Sequence changes in a nanobody against a saccharopine dehydrogenase domain protein

The target is the saccharopine dehydrogenase NADP binding domain-containing protein of Myroides pelagicus.

Target sequence: MKDNILIIGGYDKVGRIISKHLTAAFAHKVIIAGRNFQKADALASELDHKAIAYSLDISNCTDIALLDKTKLVIMCIDQKDTAFAKLCIQKQVLYLDITANDLFIEQMALLDQEAIDN

Starting nanobody, numbered sequentially rather than by an antibody scheme: QVQLQESGGGLVQPGGSLRLSCAASGSIGSIAYVGWYRQAPGKQREPVAISKDDDLMLYAEPVKGRFTISRDNAQNKVYLQMNSLKPEDTAVYYCWLTVLGEEKASWGQGTQVTVSS

Predicted complex (target, then binder):
Amino acid sequence: MKDNILIIGGYDKVGRIISKHLTAAFAHKVIIAGRNFQKADALASELDHKAIAYSLDISNCTDIALLDKTKLVIMCIDQKDTAFAKLCIQKQVLYLDITANDLFIEQMALLDQEAIDN
Amino acid sequence: QVQLQESGGGLVQPGGSLRLSCAASGSIGSIAYVGWYRQAPGKQREPVAISKDDDLMLYAEPVKGRFTISRDNAQNKVYLQMNSLKPEDTAVYYCWLTVLGEEKASWGQGTQVTVSS
């Protein structure tokens, strides 16, 4: 049921590289998401639609059904709060934030433990 | 290879409804994604609704709550129910799918939807 990989900001800089590598390894499981749909769709087309693009604003996310089908979220953009990460925990979604290396490791350990407990 | 044929387009008044149908034929492998894209004049083609299996449906924001994608696996058909249509929904609508292990997506020829008084 949960088998999708959601990459927030997956079309710029490091996110673009991650999207390409994960799509090659996990064809048809990668969703390239963010506020810039055109960039996401351009990357999805570059990858022969083995990934799909989706318009998502994490500050106003209402896509509960998407998270219900998502195994892993990779956050490639800076965030101002932890609201989206908390939603991922509540929905038992693994969460990686690649924008802050030391904080990222600590956050992963905390979120991973919370996902296991739920 | 998979061949896709859309039907159900046409002219409708604002607030009306249309149901698009897409029939898939040929050598159909394991479908990864299936759905609908649209292209309005002078704009880039954009996704409208995408389904993976029968349990994940993604909709573009402008159509959420108005459009519904569904499948009839026995007949190899995909549908797009379009309710509360608006003039900005005017576009050519394309059926689209991808198959596991295939390099390229399959596209239909498109069906015109026109929403006008």

All structures and changes in binding described here are predicted, not measured.

1. Leu56→Tyr/Tyr59→Phe is evaluated for its effect on binding, and the prediction is unfavorable. In the starting binder, CDR2 residue Leu56 rests against target Leu66 and Lys69, while Tyr59 only grazes target Tyr54. The variant cannot be placed reliably on the target, so its contacts offer no explanation. The starting design remains the baseline.

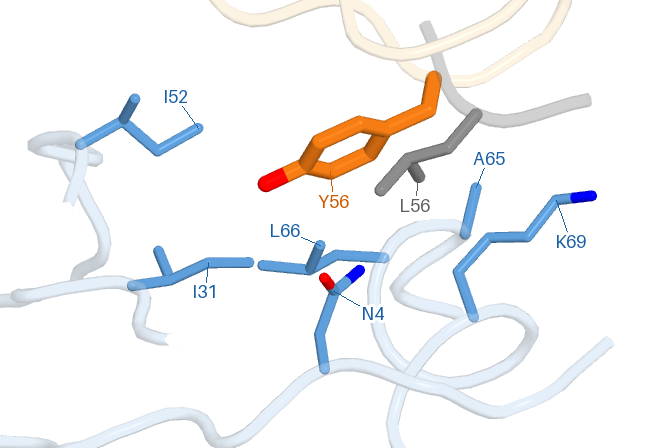
Leu56→Tyr near target Leu66 and Lys69, with the old side chain in gray, the new one in orange and target residues in blue. Each close-up shows one of several predicted models, with close polar atoms joined by dashes; the text follows the consensus of the predictions, so the two can differ.

2. For binding to the target, Ala105→Pro is predicted to be beneficial. This CDR3 position lies against target His49 both before and after the change, so no new partner accounts for the gain. Proline restricts the backbone and may steady the loop in this setting. Pro105 enters the baseline.

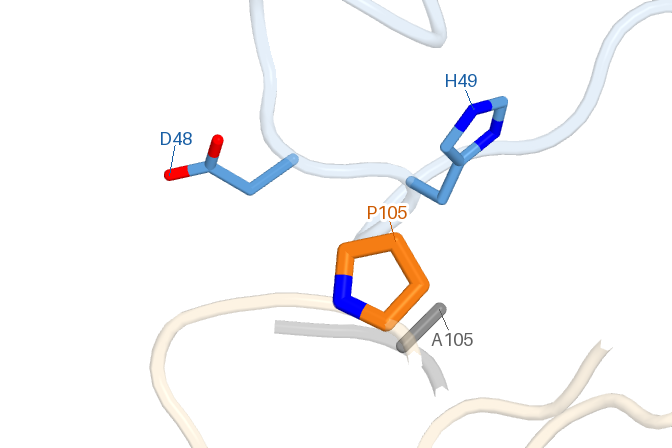
Ala105→Pro beside target Asp48 and His49.

3. In the model, Tyr33→Asn/Leu58→Asp seems to help binding greatly. In CDR1, Tyr33 contacts target His28 and Ile52 and hydrogen-bonds to the His28 backbone; Asn33 keeps Ile52 and bonds to the target His49 backbone instead. In CDR2, Leu58 touches target Tyr54 and Leu66, whereas Asp58 meets Phe37 and Tyr54 and hydrogen-bonds to the backbone and side chain of target Ser55. Elsewhere, binder Tyr37 gains a hydrogen bond to target His49, and binder Lys52 loses its salt bridge to target Asp3. The new polar contacts plausibly outweigh the losses, though neither change can be credited alone. Both are carried forward.

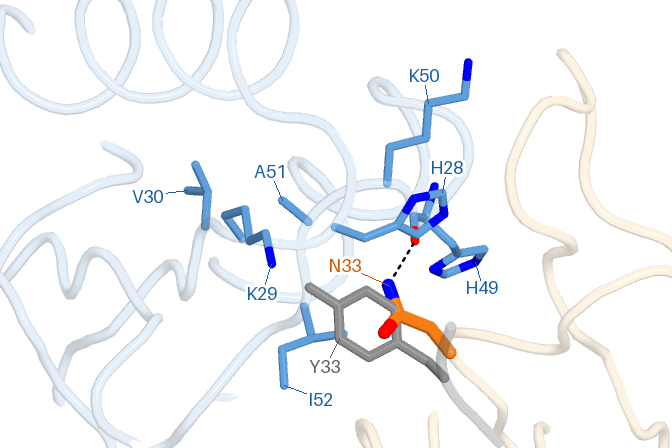
Tyr33→Asn among target His28, His49 and Ile52.

4. Asp58→Glu/Tyr59→Leu is assessed for its effect on binding, and the computed call is neutral. The longer Glu58 retains target Phe37, Tyr54 and the bond to the Ser55 backbone, but both it and binder Lys64 lack the earlier hydrogen bonds to the serine side chain. Binder position 59 stays marginal. Either carboxylate appears able to serve here. The baseline is unchanged.

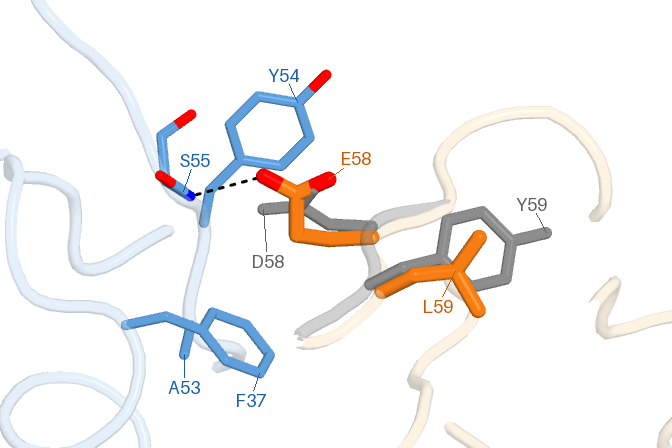
Asp58→Glu/Tyr59→Leu with target Phe37, Tyr54 and Ser55.

5. For predicted binding, Leu100→Asp is inconsequential. Leu100 in CDR3 leans on target His28, and Asp100 hydrogen-bonds to it instead. Histidine offers both a flat ring and polar nitrogens, so one interaction may simply compensate for the other. The baseline keeps Leu100.

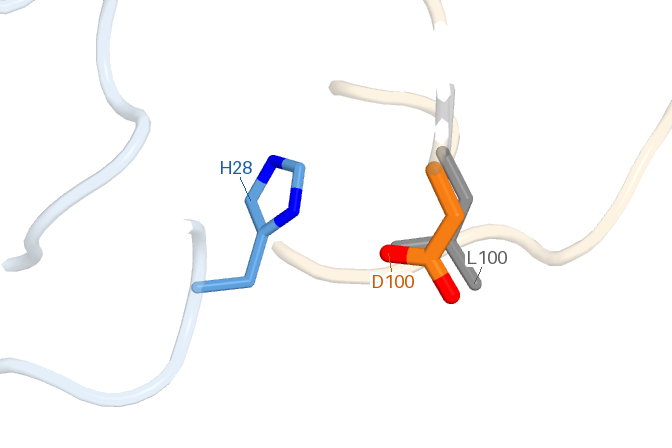
Leu100→Asp next to target His28.

6. Ile50→Leu/Pro105→Ala seems binding-neutral in the model. Leu50 in CDR2 covers the same target residues as isoleucine: Phe37, Ile52 and Ala53. Pro105, which now sits against target Asp48, gives way to an alanine that only brushes Asp48 and His49. Binder Glu102 gains a backbone hydrogen bond to target Lys50, while binder Lys64 loses its bond to target Ser55. The earlier benefit of proline may depend on context or be offset by Leu50. Neither change is retained.

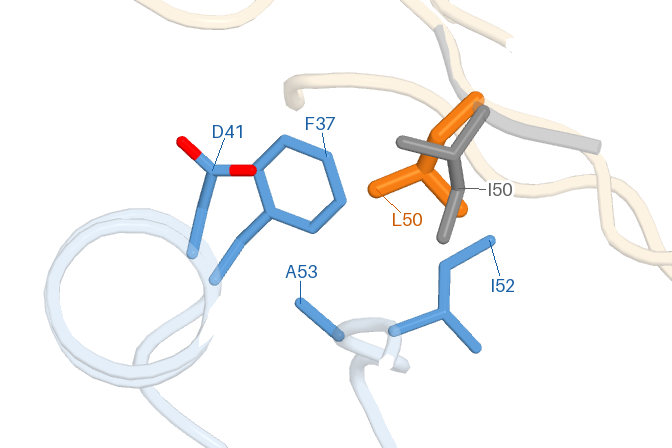
Ile50→Leu with target Phe37, Ile52 and Ala53.

7. Lys52→His is evaluated against the baseline, and the binding prediction is strongly unfavorable. Lys52 in CDR2 lies along target Ile52 and donates a hydrogen bond to the target His28 backbone. No dependable pose emerges with histidine. The shorter, stiffer ring probably cannot reproduce the reach of lysine, which is kept.

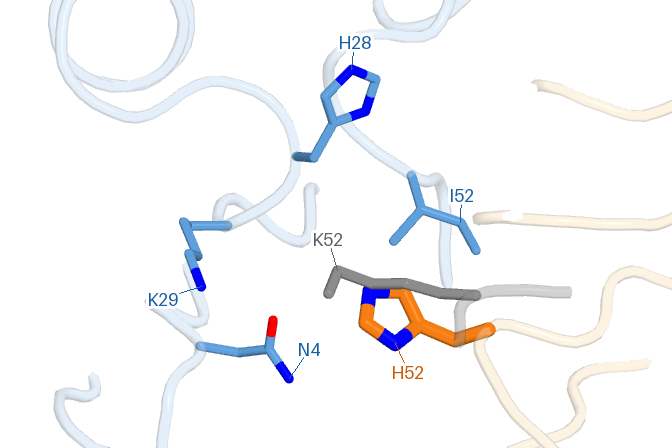
Lys52→His near target Asn4, His28 and Ile52.

8. For binding to the target, Asp55→Lys/Pro105→Leu is expected to be harmful. Asp55 in CDR2 touches target Lys69, whereas Lys55 finds no stable partner, possibly because like charges repel. Leu105 keeps target Asp48 and adds His49, but salt bridges disappear from binder Glu103 to target Lys50 and from binder Lys104 to target Asp48. Either the charge reversal or a disturbed CDR3 could be responsible, and both changes are dropped.

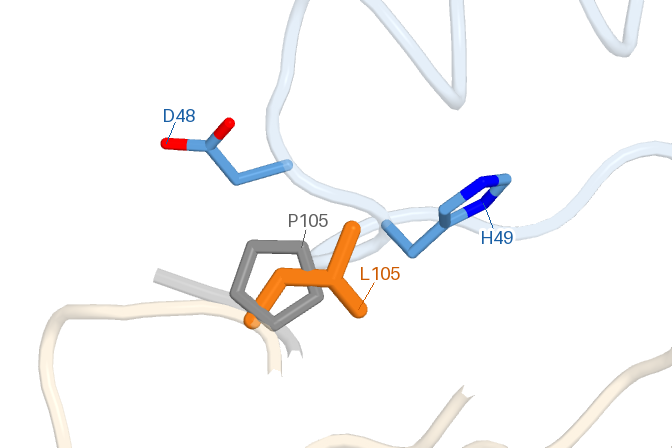
Pro105→Leu beside target Asp48 and His49.

9. As modelled, Leu56→Val seems to hurt binding severely. Binder Leu56 reaches target Leu66 and Lys69, and the valine variant has no trustworthy placement. Valine is also hydrophobic but is shorter and branches nearer the backbone. Together with the tyrosine variant of round 1, this suggests that the site is sensitive to shape. Leu56 stays.

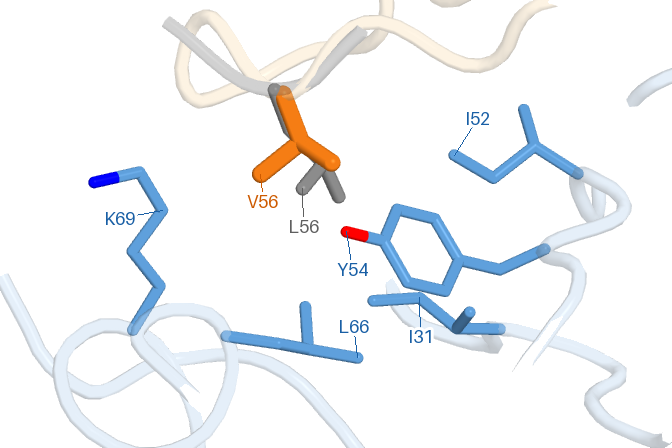
Leu56→Val laid onto the earlier design's pose, with target Tyr54, Leu66 and Lys69.

10. Asp58→Leu/Glu102→Leu is examined for its effect on binding, and the computed call is strongly unfavorable. Leu58 cannot form the side-chain hydrogen bonds to target Ser55, and it leaves target Phe37 to lie against Tyr54 and Leu66. The pose shifts, and binder Asn33 loses its bond to the target His49 backbone. CDR3 position 102 only skims target Lys50 in either form, making position 58 the likelier cause, although it is not isolated. The baseline stands.

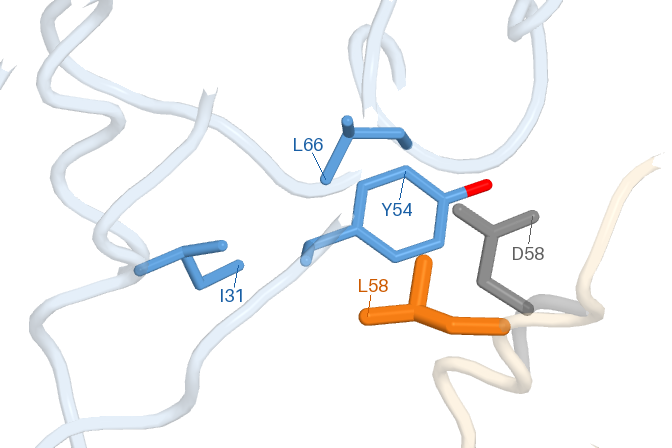
Asp58→Leu with target Ile31, Tyr54 and Leu66, the old binder laid onto the new pose.

11. For predicted binding, Asn33→Arg/Lys104→Arg is very harmful. In the baseline, Asn33 bonds to the target His49 backbone and touches Ile52, while Lys104 in CDR3 forms a salt bridge with target Asp48. The variant's pose is uncertain. Arg104 preserves the charge, so the added length and charge at position 33 may matter more, but the effects cannot be separated. Neither is adopted.

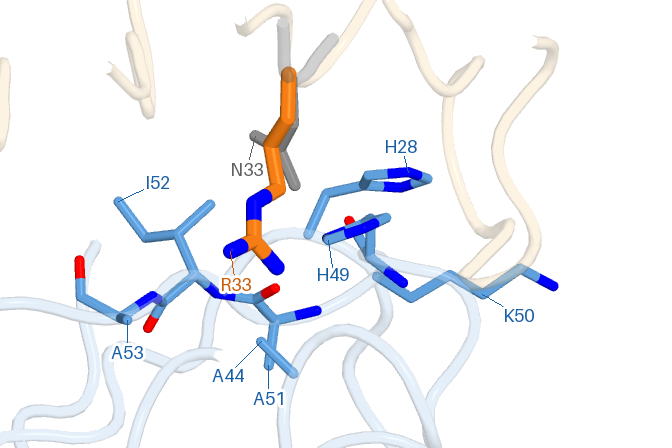
Asn33→Arg laid onto the earlier design's pose, with target His28, His49 and Ile52.

12. In the calculation, Ala32→Tyr seems to hurt binding badly. The small Ala32 of CDR1 sits directly against target His28, and the tyrosine variant yields no credible complex. A phenol ring may not fit where a methyl group does. The baseline retains alanine.

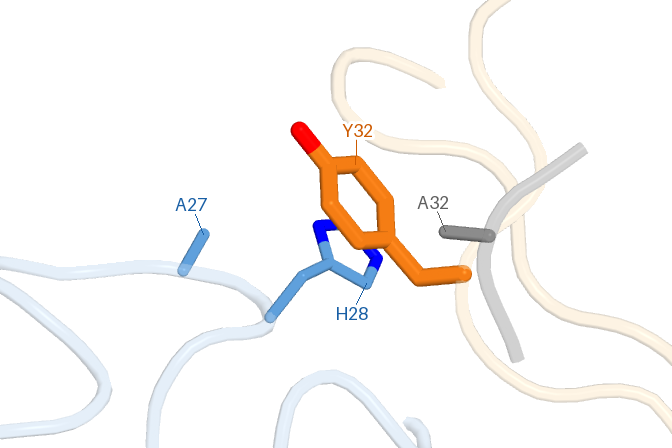
Ala32→Tyr laid onto the earlier design's pose, beside target Ala27 and His28.

13. Ala32→Gln/Asn33→Asp is evaluated for binding, and the prediction is unfavorable. Gln32 makes only faint contact with target His28, which also loses its interactions with binder Thr98 and Leu100. Asp33 still touches target Ile52 but no longer bonds to the His49 backbone, as expected if that bond needs a donor, which a carboxylate lacks. Extra bulk at position 32 may contribute too. Both changes are discarded.

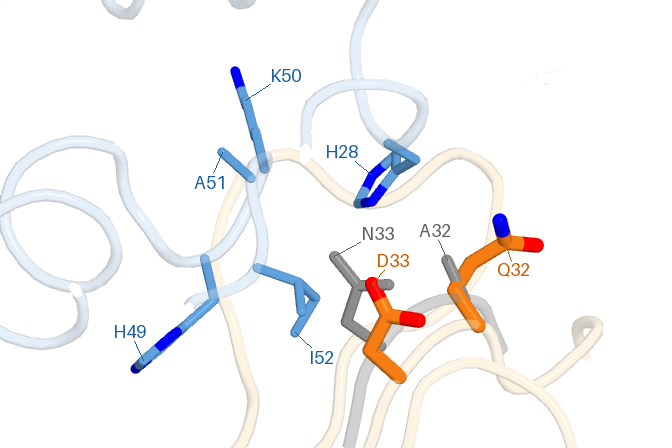
Ala32→Gln/Asn33→Asp with target His28, His49 and Ile52.

14. For binding to the target, Thr98→Asn/Lys104→Val is computed to be very harmful. Thr98 in CDR3 hydrogen-bonds to target His28 and rests against His49, and Lys104 pairs with target Asp48. Valine cannot make that salt bridge, and asparagine moves the polar group outward. With no reliable structure for the variant, these remain possible causes only. The baseline is kept.

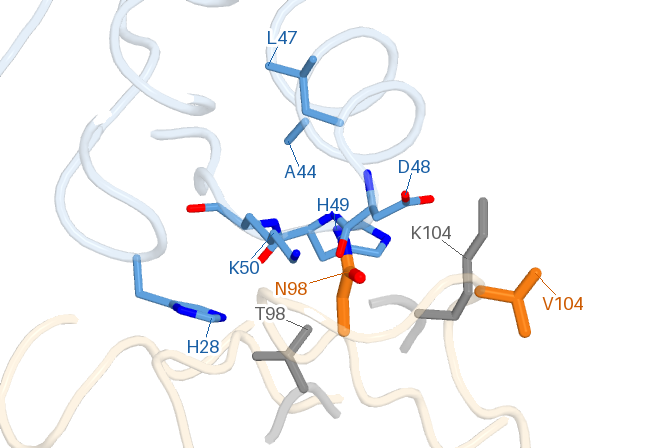
Thr98→Asn/Lys104→Val laid onto the earlier design's pose, with target His28, Asp48 and His49.

15. Val99→Thr/Lys104→Tyr seems to weaken predicted binding sharply. Val99 in CDR3 scarcely meets target His28, and threonine is similar in size, whereas Tyr104 removes the positive charge facing target Asp48. The model settles on no convincing pose. Loss of the salt bridge is plausible here, although Lys104 has so far changed only alongside another residue. Neither change is kept.

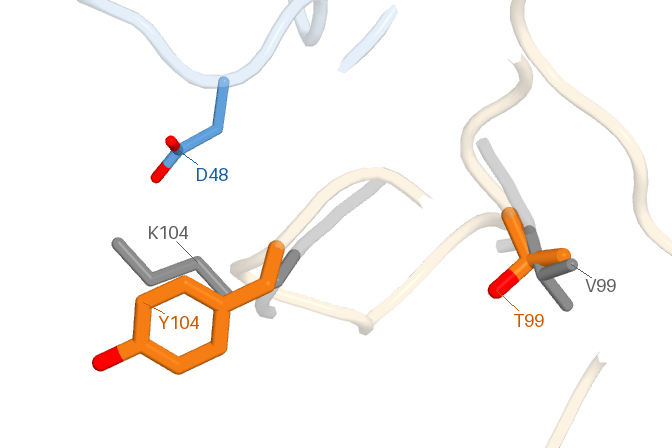
Val99→Thr/Lys104→Tyr laid onto the earlier design's pose, with target Asp48.

16. Asp58→Glu/Val99→Tyr is assessed for binding, and the predicted call is strongly unfavorable. The nanobody adopts a different pose, in which Tyr99 lies against target Ile52 and Tyr54 and position 58 loses its hold on target Phe37, Tyr54 and Ser55. Because Glu58 is tolerated in round 4, the new aromatic ring is the likelier cause, perhaps competing for the surface that CDR2 occupies. The baseline is unchanged.

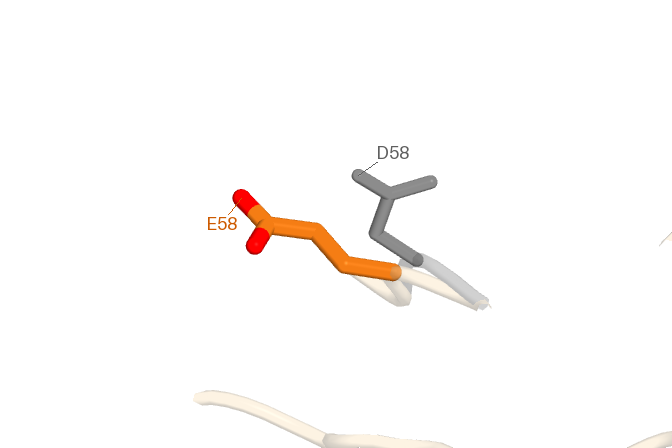
Asp58→Glu, with the old binder laid onto the new pose.

17. For modelled binding, Asn33→His/Ile50→Val is beneficial. His33 preserves the bond to the target His49 backbone and the contact with Ile52, and its ring also meets target His28, Lys50 and Ala51. The smaller Val50 keeps target Phe37 and Ile52 but gives up Ala53, and binder Leu56 parts from target Lys69. Histidine plausibly combines a donor with broader packing, although valine may share the credit. Both changes enter the baseline.

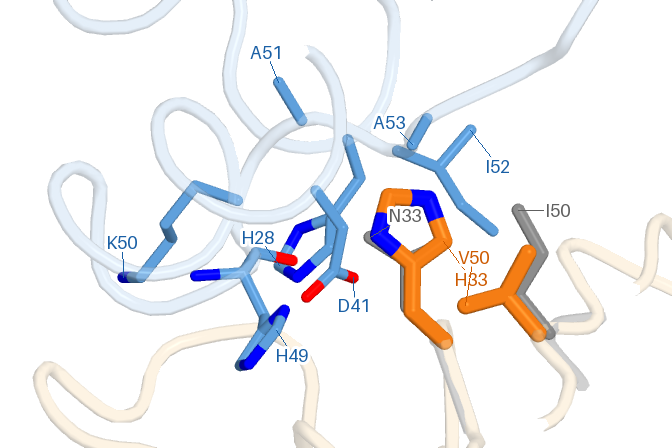
Asn33→His/Ile50→Val with target His28, His49, Lys50, Ala51 and Ile52.

18. In the model, His33→Asn/Asp58→Leu seems to hurt binding greatly. Asn33 holds the backbone bond but loses the wider contacts of the ring. Leu58 gives up target Ser55 and Phe37 and lies against Ile31 and Tyr54. Binder Tyr37 also loses its bond to target His49, and binder Pro47 its contact with target Gln38. The resemblance to round 10 points toward position 58, without excluding a cost at 33. Both changes are rejected.

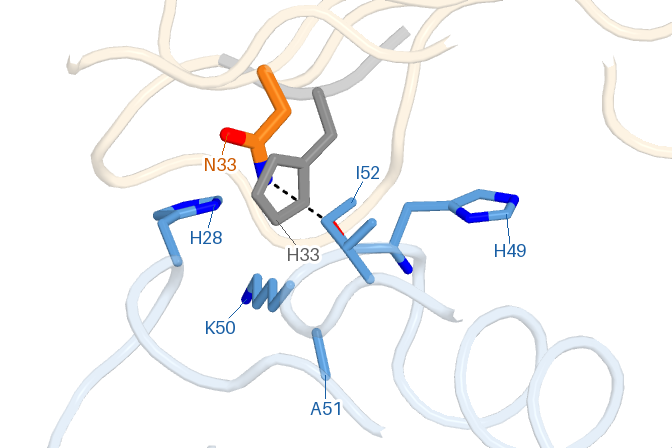
His33→Asn among target His28, His49, Lys50 and Ile52.

The best design is that of round 17, which carries Tyr33→His/Ile50→Val/Leu58→Asp/Ala105→Pro and is predicted to bind far better than the start.

Final sequence: QVQLQESGGGLVQPGGSLRLSCAASGSIGSIAHVGWYRQAPGKQREPVAVSKDDDLMDYAEPVKGRFTISRDNAQNKVYLQMNSLKPEDTAVYYCWLTVLGEEKPSWGQGTQVTVSS

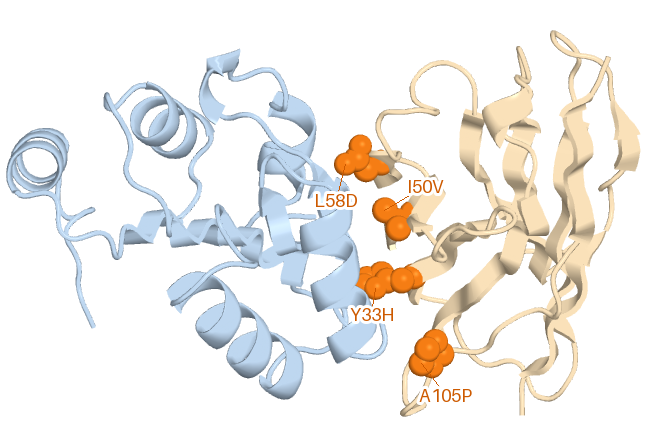
The whole final complex, with the target in pale blue, the binder in pale orange and side chains that differ from the start as orange spheres.

The predictions favor a binder that hydrogen-bonds to the target's backbone while covering target Phe37, Ile52 and Tyr54. Binder position 58 is best served by a carboxylate directed at target Ser55, and position 33 by a moderately sized donor, such as histidine, for the target His49 backbone. Single changes support a long lysine at 52 for the target His28 backbone, leucine at 56 against target Leu66, and a small residue at 32. Position 50 accepts several aliphatic side chains, position 100 takes leucine or aspartate, and proline at 105 helps in at least one background. Paired changes suggest, less firmly, keeping binder Lys104 opposite target Asp48, Asp55 opposite target Lys69 and Thr98 beside target His28. The predictions disfavor bulk at 32, histidine at 52 and valine at 56, as well as the tested combinations that place leucine at 58, a charge at 33 or tyrosine at 99.